Tuning a nanobody against albonoursin synthase

The starting design is a nanobody with no settled way of sitting on its target, bacterial albonoursin synthase, so none of its contacts can be trusted. Every structure and binding effect here is computed, not measured in a laboratory.

Target: MKFIELAEKRCSIRSFKPDPVPDVLLNEVLTAGSLAPTAKNLQPFQFIVVRAESGLDALSAAYPAPFLREAPVVIVVCVEAEKGWVRKRHDNKNYAEVDAAIAADHMTLAAADLGLGTCWIGAFDPGAVSEAMGLPDGVEPITMLPLGYPNMAGLAKIRKPLEDLVRYEHW

Starting nanobody: QVQLQESGGGLVQPGGSLRLSCAASGSSSIIYGMGWYRQPPGKQREWVATIQTDGRAKYADSVKGRFAISRDNAKNTVYLQMNDLKPEDTAVYYCNADVDFDVSWGQGTQVTVSS

Predicted structure:
């Protein structure tokens, strides 16, 4: 499949079949995330794979969206900000969240390529998710990715016209 | 914005039954999954059951075989039939709904199971 076709195919899935995700497919999704580019190759992220009932229950209590408990697997993408690259010579911007977001999106694309679905969840209470996952100080969740076989058709994508997003030469 | 309202809570003896209802009202947003959660006294909120638009339901182990979730899509209403109630089912019960990439909550209804 051409990459642009894959980018069109990947969409947020909010209904999942109960079928388990085979270990080989889960490993391919995680591997895709691990291959993401990172600033200075620092890789300042951790992936928590949640598939046991108790962990899924805890996440559903922490982020109580009905579709979350339906997914057989949830991947919690965490960042270790202190391990990220910082643009010290200029503005001290920390790139750790950028790195983790690229890794998470690689996982969403790989899942779609394998016939799985995901949903990028950002609207959670970080304290509740941190408590549910037992995150140590300095480790923050940036997204949760429920993962499973889709039980819905993808919604049509609505995007701004490309010319509204592109400038040439200068602002 | 969608508003959710629970009803049907109350005091019941162990072994008794209650039926909770939760009606969604407001704008004509699409409602996807709906669910029930509960917060026992002095404990954290826990998941109870969820139901999809096609009627597929999932339950926490603690309520399997005793509780049944259902929904009426025409009325945007979710129900929780609670049978064989036990003292440990005492909690404030909340419904929610997945609406337009966000989650809407009800205000909760008290269920008390006591001799």
């Amino acid at each position: 499949m051409k990459f642009i076709e894959l980018a069109e195919k990947r969409c947020s899935i909010r209904s999942f079949k109960p079928d388990p995700v085979p270990d080989v497919l889960l490993n391919e999704v995680l591997t895709a995330g691990s291959l993401a580019p990172t600033a200075k190759n620092l890789q300042p992220f951790q992936f928590i794979v949640v598939r046991a009932e108790s962990g899924l229950d805890a996440l559903s209590a922490a982020y109580p969206a009905p579709f979350l408990r339906e997914a057989p697997v949830v991947i919690v993408v965490c960042v270790e900000a202190e391990k990220g690259w910082v643009r010290k010579r200029h503005d001290n911007k920390n790139y750790a969240e950028v790195d983790a977001a690229i890794a998470a999106d690689h996982m969403t694309l790989a899942a779609a390529d394998l016939g799985l679905g995901t949903c990028w969840i950002g609207a959670f209470d970080p304290g509740a998710v941190s408590e549910a996952m037992g995150l140590p100080d300095g480790v923050e969740p940036i997204t949760m990715l429920p993962l499973g076989y889709p039980n819905m058709a993808g919604l049509a994508k609505i995007r701004k016209p490309l010319e509204d997003l592109v400038r040439y030469e200068h602002w | 914005q969608v508003q959710l309202q629970e009803s049907g809570g109350g005091l019941v003896q162990p072994g008794g039954s209650l039926r909770l209802s939760c009606a969604a009202s407001g704008s004509s947003s699409i409602i996807y999954g709906m669910g029930w959660y509960r917060q026992p006294p002095g404990k954290q909120r826990e998941w109870v059951a969820t139901i999809q638009t096609d009627g597929r339901a999932k339950y926490a182990d603690s309520v399997k075989g005793r509780f049944a979730i259902s929904r009426d899509n025409a009325k945007n209403t979710v129900y929780l039939q609670m049978n064989d109630l036990k003292p440990e089912d005492t909690a404030v019960y909340y419904c929610n709904a997945d609406v337009d990439f966000d989650v809407s909550w009800g205000q909760g209804t008290q269920v008390t199971v006591s001799s």

Numbering runs sequentially along each chain, not by an antibody convention. Each trial makes its swaps in the incumbent, the best nanobody so far, and is compared with it.

Trial 1. With tryptophan in place of Thr50 in CDR2 and glutamine in place of Phe101 in CDR3, predicted affinity stays about level. The nanobody has no reliable pose before or after, so we cannot say what either side chain touches. The start remains the incumbent.

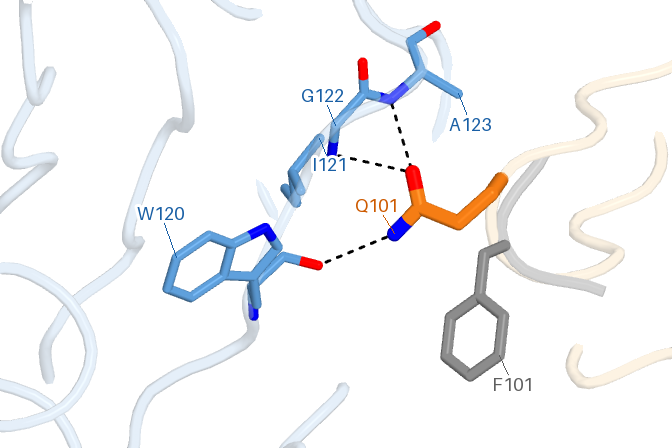
Glutamine (new, orange) in place of Phe101 (old, gray) by target Trp120 to Ala123 (blue), with the old binder laid onto the new pose. The close-ups each come from a single predicted structure, whose polar contacts are dashed; a bond that most other predictions lack is treated as absent in the text.

Trial 2. Methionine in place of Phe101 has essentially no effect on predicted binding. Trading the ring for a flexible hydrophobic chain leaves the placement just as uncertain, and the swap is dropped.

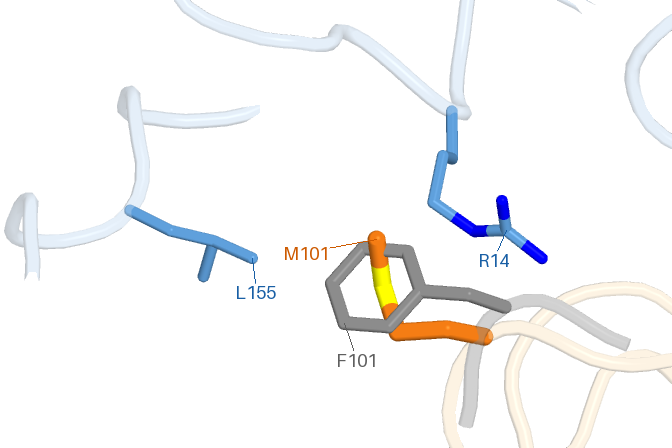
Methionine in place of Phe101, with target Arg14 and Leu155.

Trial 3. With tryptophan in place of Gly35 in CDR1, threonine in place of Arg56 in CDR2 and isoleucine in place of Asp98 in CDR3, modelled binding moves downward. There are still no dependable contacts to explain the result, and none of the three is kept.

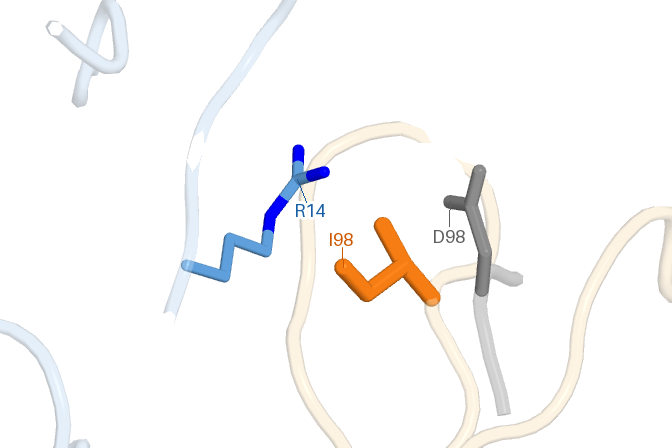
Isoleucine in place of Asp98 by target Arg14, with the old binder laid onto the new pose.

Trial 4. When CDR3 takes phenylalanine in place of Asp98 and isoleucine in place of Val103, the predicted complex is much tighter. A definite pose emerges: Phe98 lies against the target's Arg14, Ala65 and Phe67, and Ile103 against its Tyr63, Pro64 and Ala65. That largely nonpolar surface probably suits a ring and a branched hydrocarbon better than a carboxylate and a shorter chain. We cannot divide the credit, and both swaps enter the new incumbent.

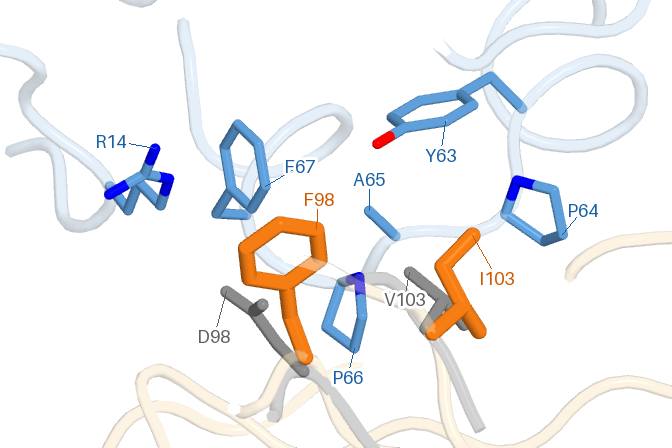
Phenylalanine in place of Asp98 and isoleucine in place of Val103, with target Arg14 and Tyr63 to Phe67.

Trial 5. For asparagine in place of Tyr32 in CDR1, methionine in place of Phe98 and tyrosine in place of Phe101, predicted affinity is roughly retained. Asn32 gives up the tyrosine's packing on target Arg14 and Met152. Met98 keeps Ala65 and Phe67 but loses Arg14, which either ring at 101 touches. The binder's Gln52 trades hydrogen bonds to target Phe16 and Asn151 for one to the Pro66 backbone, and its framework gains contacts with target Ala61 and Glu131. Gains may offset losses; the incumbent stands.

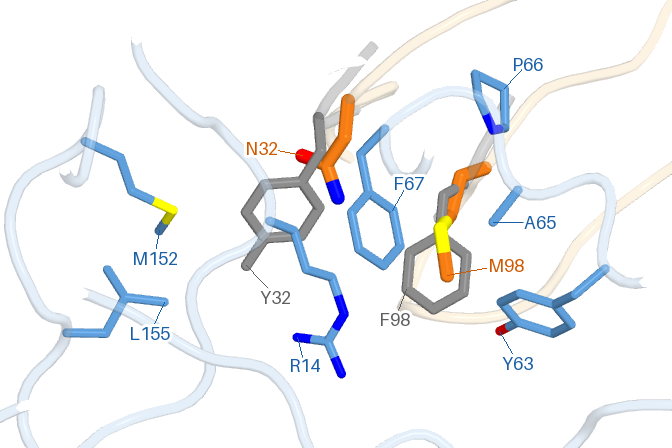
Methionine in place of Phe98 and asparagine in place of Tyr32, with target Arg14, Ala65, Phe67 and Met152.

Trial 6. Methionine in place of Arg56 greatly improves predicted binding. The contacts do not explain this: both side chains rest on target Pro18, and CDR1 even loses packing on target Leu155 and Arg14. Perhaps a neutral, hydrophobic chain suits a proline ring next to Lys17 better than another positive charge does. Met56 is carried forward.

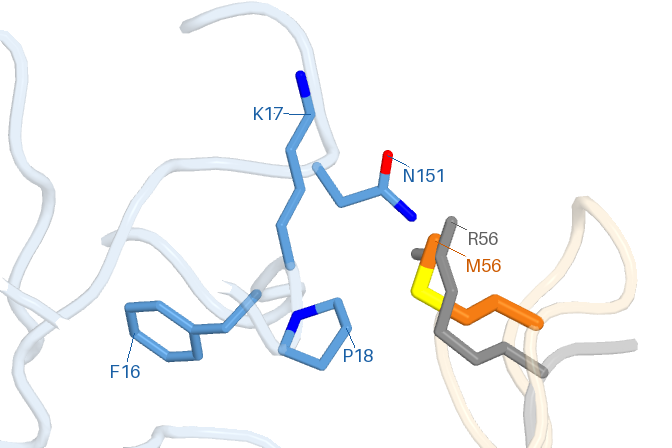
Methionine in place of Arg56, with target Phe16, Lys17, Pro18 and Asn151.

Trial 7. After arginine in place of Gln52 and, in CDR3, methionine in place of Asn96, modelled binding falls steeply. The pose is no longer reliable. Gln52 had been hydrogen bonding to the target's Ser15, Glu70, Asn151 and Phe16 backbone, while Asn96 bonded to the Pro64 backbone and leaned on Pro66. An amide both donates and accepts, whereas arginine only donates and methionine does little of either. Either swap could be responsible, and both are dropped.

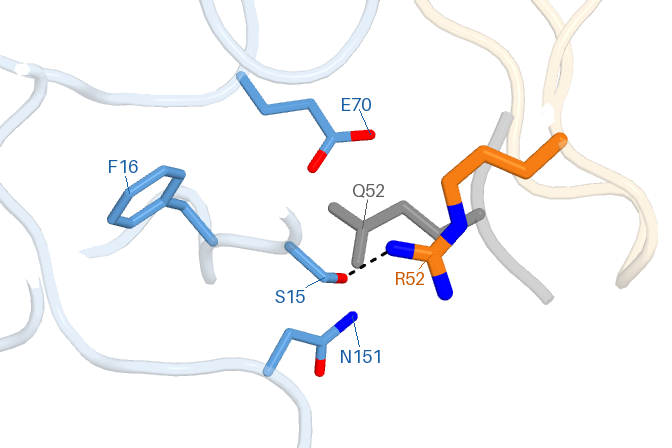
Arginine in place of Gln52, with target Ser15, Phe16, Glu70 and Asn151.

Trial 8. When CDR3 takes aspartate in place of Ala97 and phenylalanine in place of Ile103, the predicted complex is much weaker. Ala97 only grazed target Pro66, and Ile103 fitted against Tyr63 to Ala65; the variant has no trustworthy pose. A charge beside a nonpolar surface could do that, as could an oversized ring. The incumbent stays.

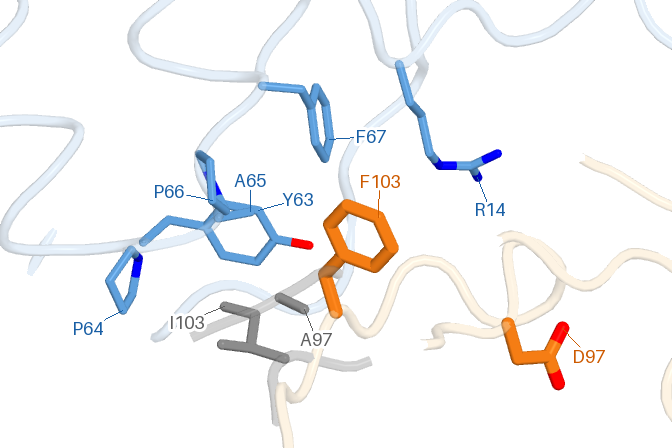
Phenylalanine in place of Ile103 and aspartate in place of Ala97, with target Tyr63 to Phe67.

Trial 9. With glutamate in place of Gly35, predicted affinity is sharply diminished. The glycine just brushes target Pro66, yet this one swap unsettles the whole pose. I suspect there is little room here for a side chain, least of all a charged one. Gly35 stays.

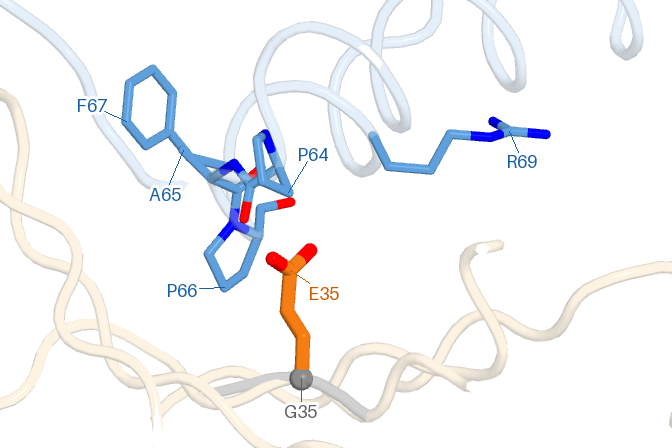
Glutamate in place of Gly35 by target Pro64 to Phe67 and Arg69, with the variant laid onto the earlier design's pose.

Trial 10. Phenylalanine in place of Tyr32, serine in place of Ala57 in CDR2 and glycine in place of Asp100 in CDR3 together improve predicted binding. In the incumbent, Tyr32 packs only on target Met152; Phe32 reaches Arg14 and Leu155 as well, plausibly because a ring without a hydroxyl nestles better among their aliphatic parts. Position 57 makes no steady contact either way. Gly100 skims Arg14, where the aspartate had no lasting contact, and the binder's Phe101 stops packing there. No swap is isolated, and all three go forward.

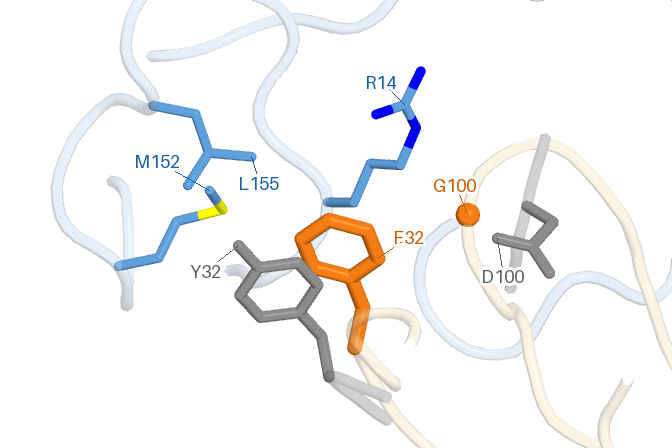
Phenylalanine in place of Tyr32 and glycine in place of Asp100, with target Arg14, Met152 and Leu155.

Trial 11. With methionine in place of Ile103, modelled binding moves downward. Methionine touches the same target residues, Tyr63, Pro64 and Ala65, but the binder's Asn96 loses both its bond to the Pro64 backbone and its packing on Pro66. The stiffer, branched isoleucine may hold CDR3 in better register, and it stays.

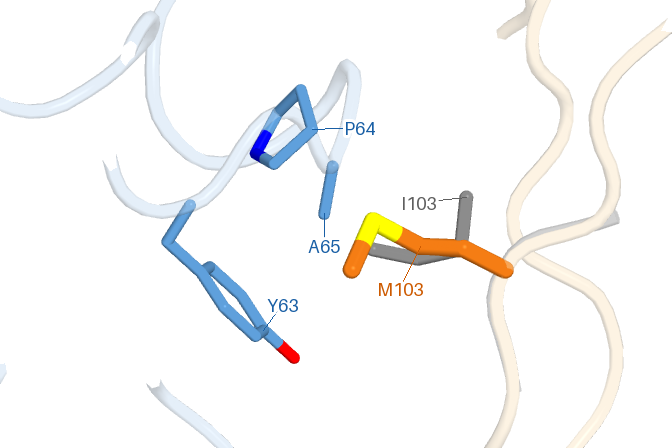
Methionine in place of Ile103, with target Tyr63, Pro64 and Ala65.

Trial 12. When lysine is introduced in place of Gln52, the predicted complex is much weaker. Lysine keeps the bond to the target's Phe16 backbone and forms a salt bridge with Glu70, but loses Ser15 and Asn151. Meanwhile the binder's Asp54 lets go of Asn151, its Lys58 of the Glu70 backbone, and its Phe32 of Leu155. The ion pair seems a poor exchange for the amide's network, which would fit the arginine result too. Gln52 stays.

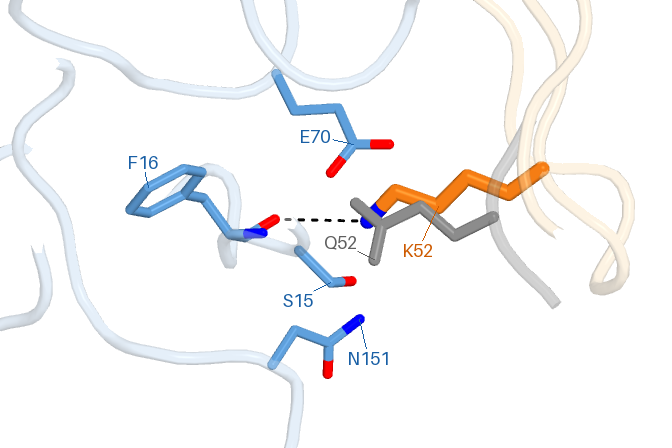
Lysine in place of Gln52, with target Ser15, Phe16, Glu70 and Asn151.

Trial 13. For glutamine in place of Asp54 in CDR2 and leucine in place of Ile103, predicted affinity is greatly reduced. Gln54 hardly meets target Asn151, to which the aspartate was hydrogen bonded, and Leu103 keeps Pro64 and Ala65 but misses Tyr63. The binder's Gln52 also loses Ser15, and its Phe32 loses Leu155. Both sites appear sensitive to shape, though their shares are unknown. Neither swap is kept.

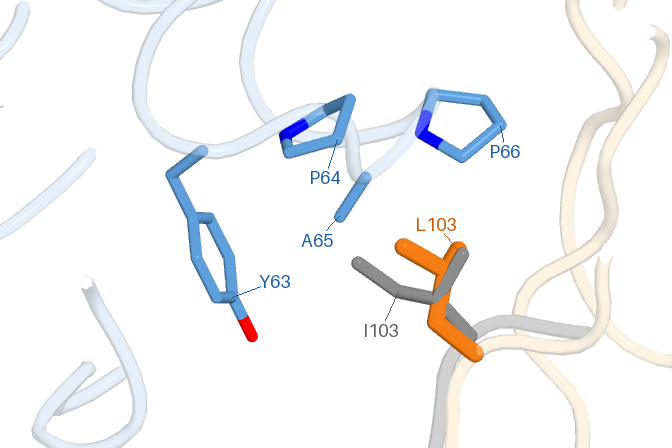
Leucine in place of Ile103, with target Tyr63 to Pro66.

Trial 14. Asparagine in place of Gly33 in CDR1, aspartate in place of Thr50 and valine in place of Ile103 together weaken predicted binding severely. No dependable pose survives. Gly33 lay lightly against target Pro66 and Glu70, Thr50 rested on Pro66, and Ile103 covered Tyr63 to Ala65. Crowding, a charge against the proline or reduced hydrophobic cover could each contribute. The incumbent is unchanged.

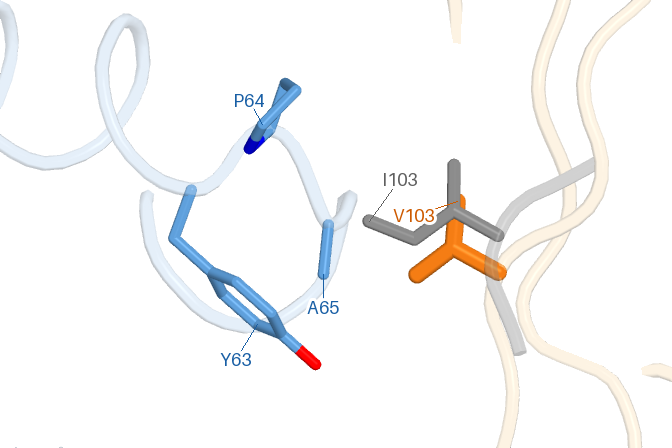
Valine in place of Ile103, with target Tyr63, Pro64 and Ala65.

Trial 15. With glutamate in place of Asp54, modelled binding declines. The charge is the same, but the hydrogen bond to target Asn151 fades to a glancing contact and the binder's Gln52 loses Ser15. Glutamine at 54 came with the same two losses, so the extra methylene is the likely trouble. Asp54 stays.

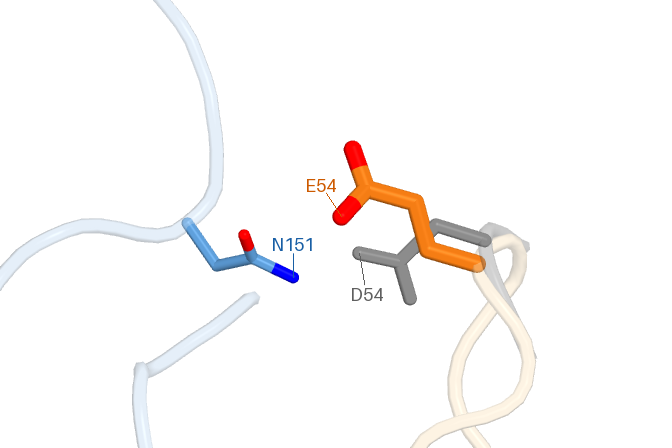
Glutamate in place of Asp54, with target Asn151.

Trial 16. When CDR3 takes asparagine in place of Phe98, tyrosine in place of Phe101 and alanine in place of Ile103, the predicted complex is much weaker. Asn98 touches target Pro66 and Phe67 but loses Arg14 and Ala65, while Ala103 reaches only Ala65. Tyr101 packs on Leu155, where the phenylalanine had grazed Arg14. The binder's Tyr37 switches its hydrogen bonding from target Pro64 to Ser60 and Ala65, and its Gln52 loses the bond to Glu70. Shrinking both hydrophobic anchors probably outweighs the new contacts, and the swaps are dropped.

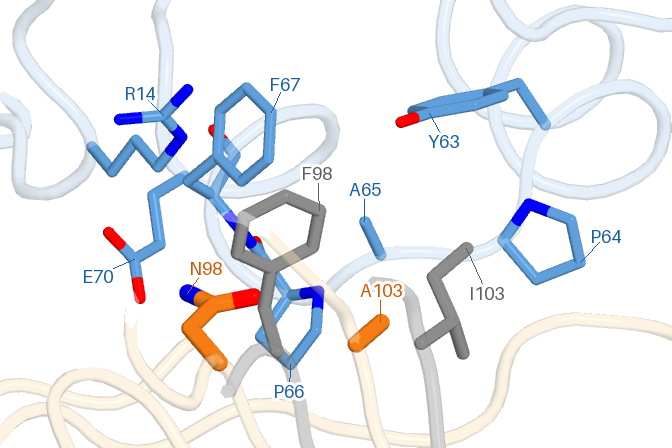
Asparagine in place of Phe98 and alanine in place of Ile103, with target Arg14 and Tyr63 to Phe67.

The best design overall comes from trial 10. It carries Phe32, Met56, Ser57, Phe98, Gly100 and Ile103, has a well-defined modelled interface, and is predicted to bind far better than the start.

Final nanobody: QVQLQESGGGLVQPGGSLRLSCAASGSSSIIFGMGWYRQPPGKQREWVATIQTDGMSKYADSVKGRFAISRDNAKNTVYLQMNDLKPEDTAVYYCNAFVGFDISWGQGTQVTVSS

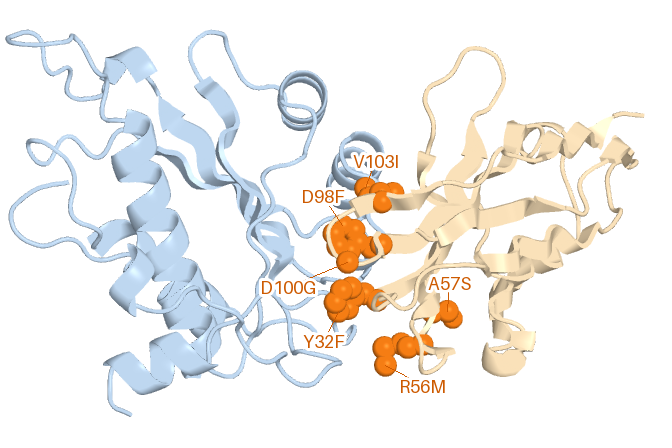
The whole final complex, target pale blue and binder pale orange, with side chains that differ from the start as orange spheres.

The predictions favor hydrophobic cover for the target's Tyr63 to Phe67 stretch, from the binder's Phe98 and Ile103, supported by Thr50 and Trp105 and by hydrogen bonds from Tyr37 and Asn96 to the Pro64 backbone. Position 103 does best with isoleucine, while 98 may tolerate methionine. At the edges they favor neutral packing: Met56 on target Pro18 and, less certainly, Phe32 on Arg14, Met152 and Leu155.

The polar patch around the target's Ser15, Glu70 and Asn151 appears to want an exact fit: an amide at binder position 52 and a short carboxylate at 54, with Lys58 bonding to the target backbone alongside. The predictions argue against positive charge at 52 or 56, a longer chain at 54, and shrinking both CDR3 anchors. They also disfavor acids against target Pro66, most clearly at binder position 35, where glycine is best left alone.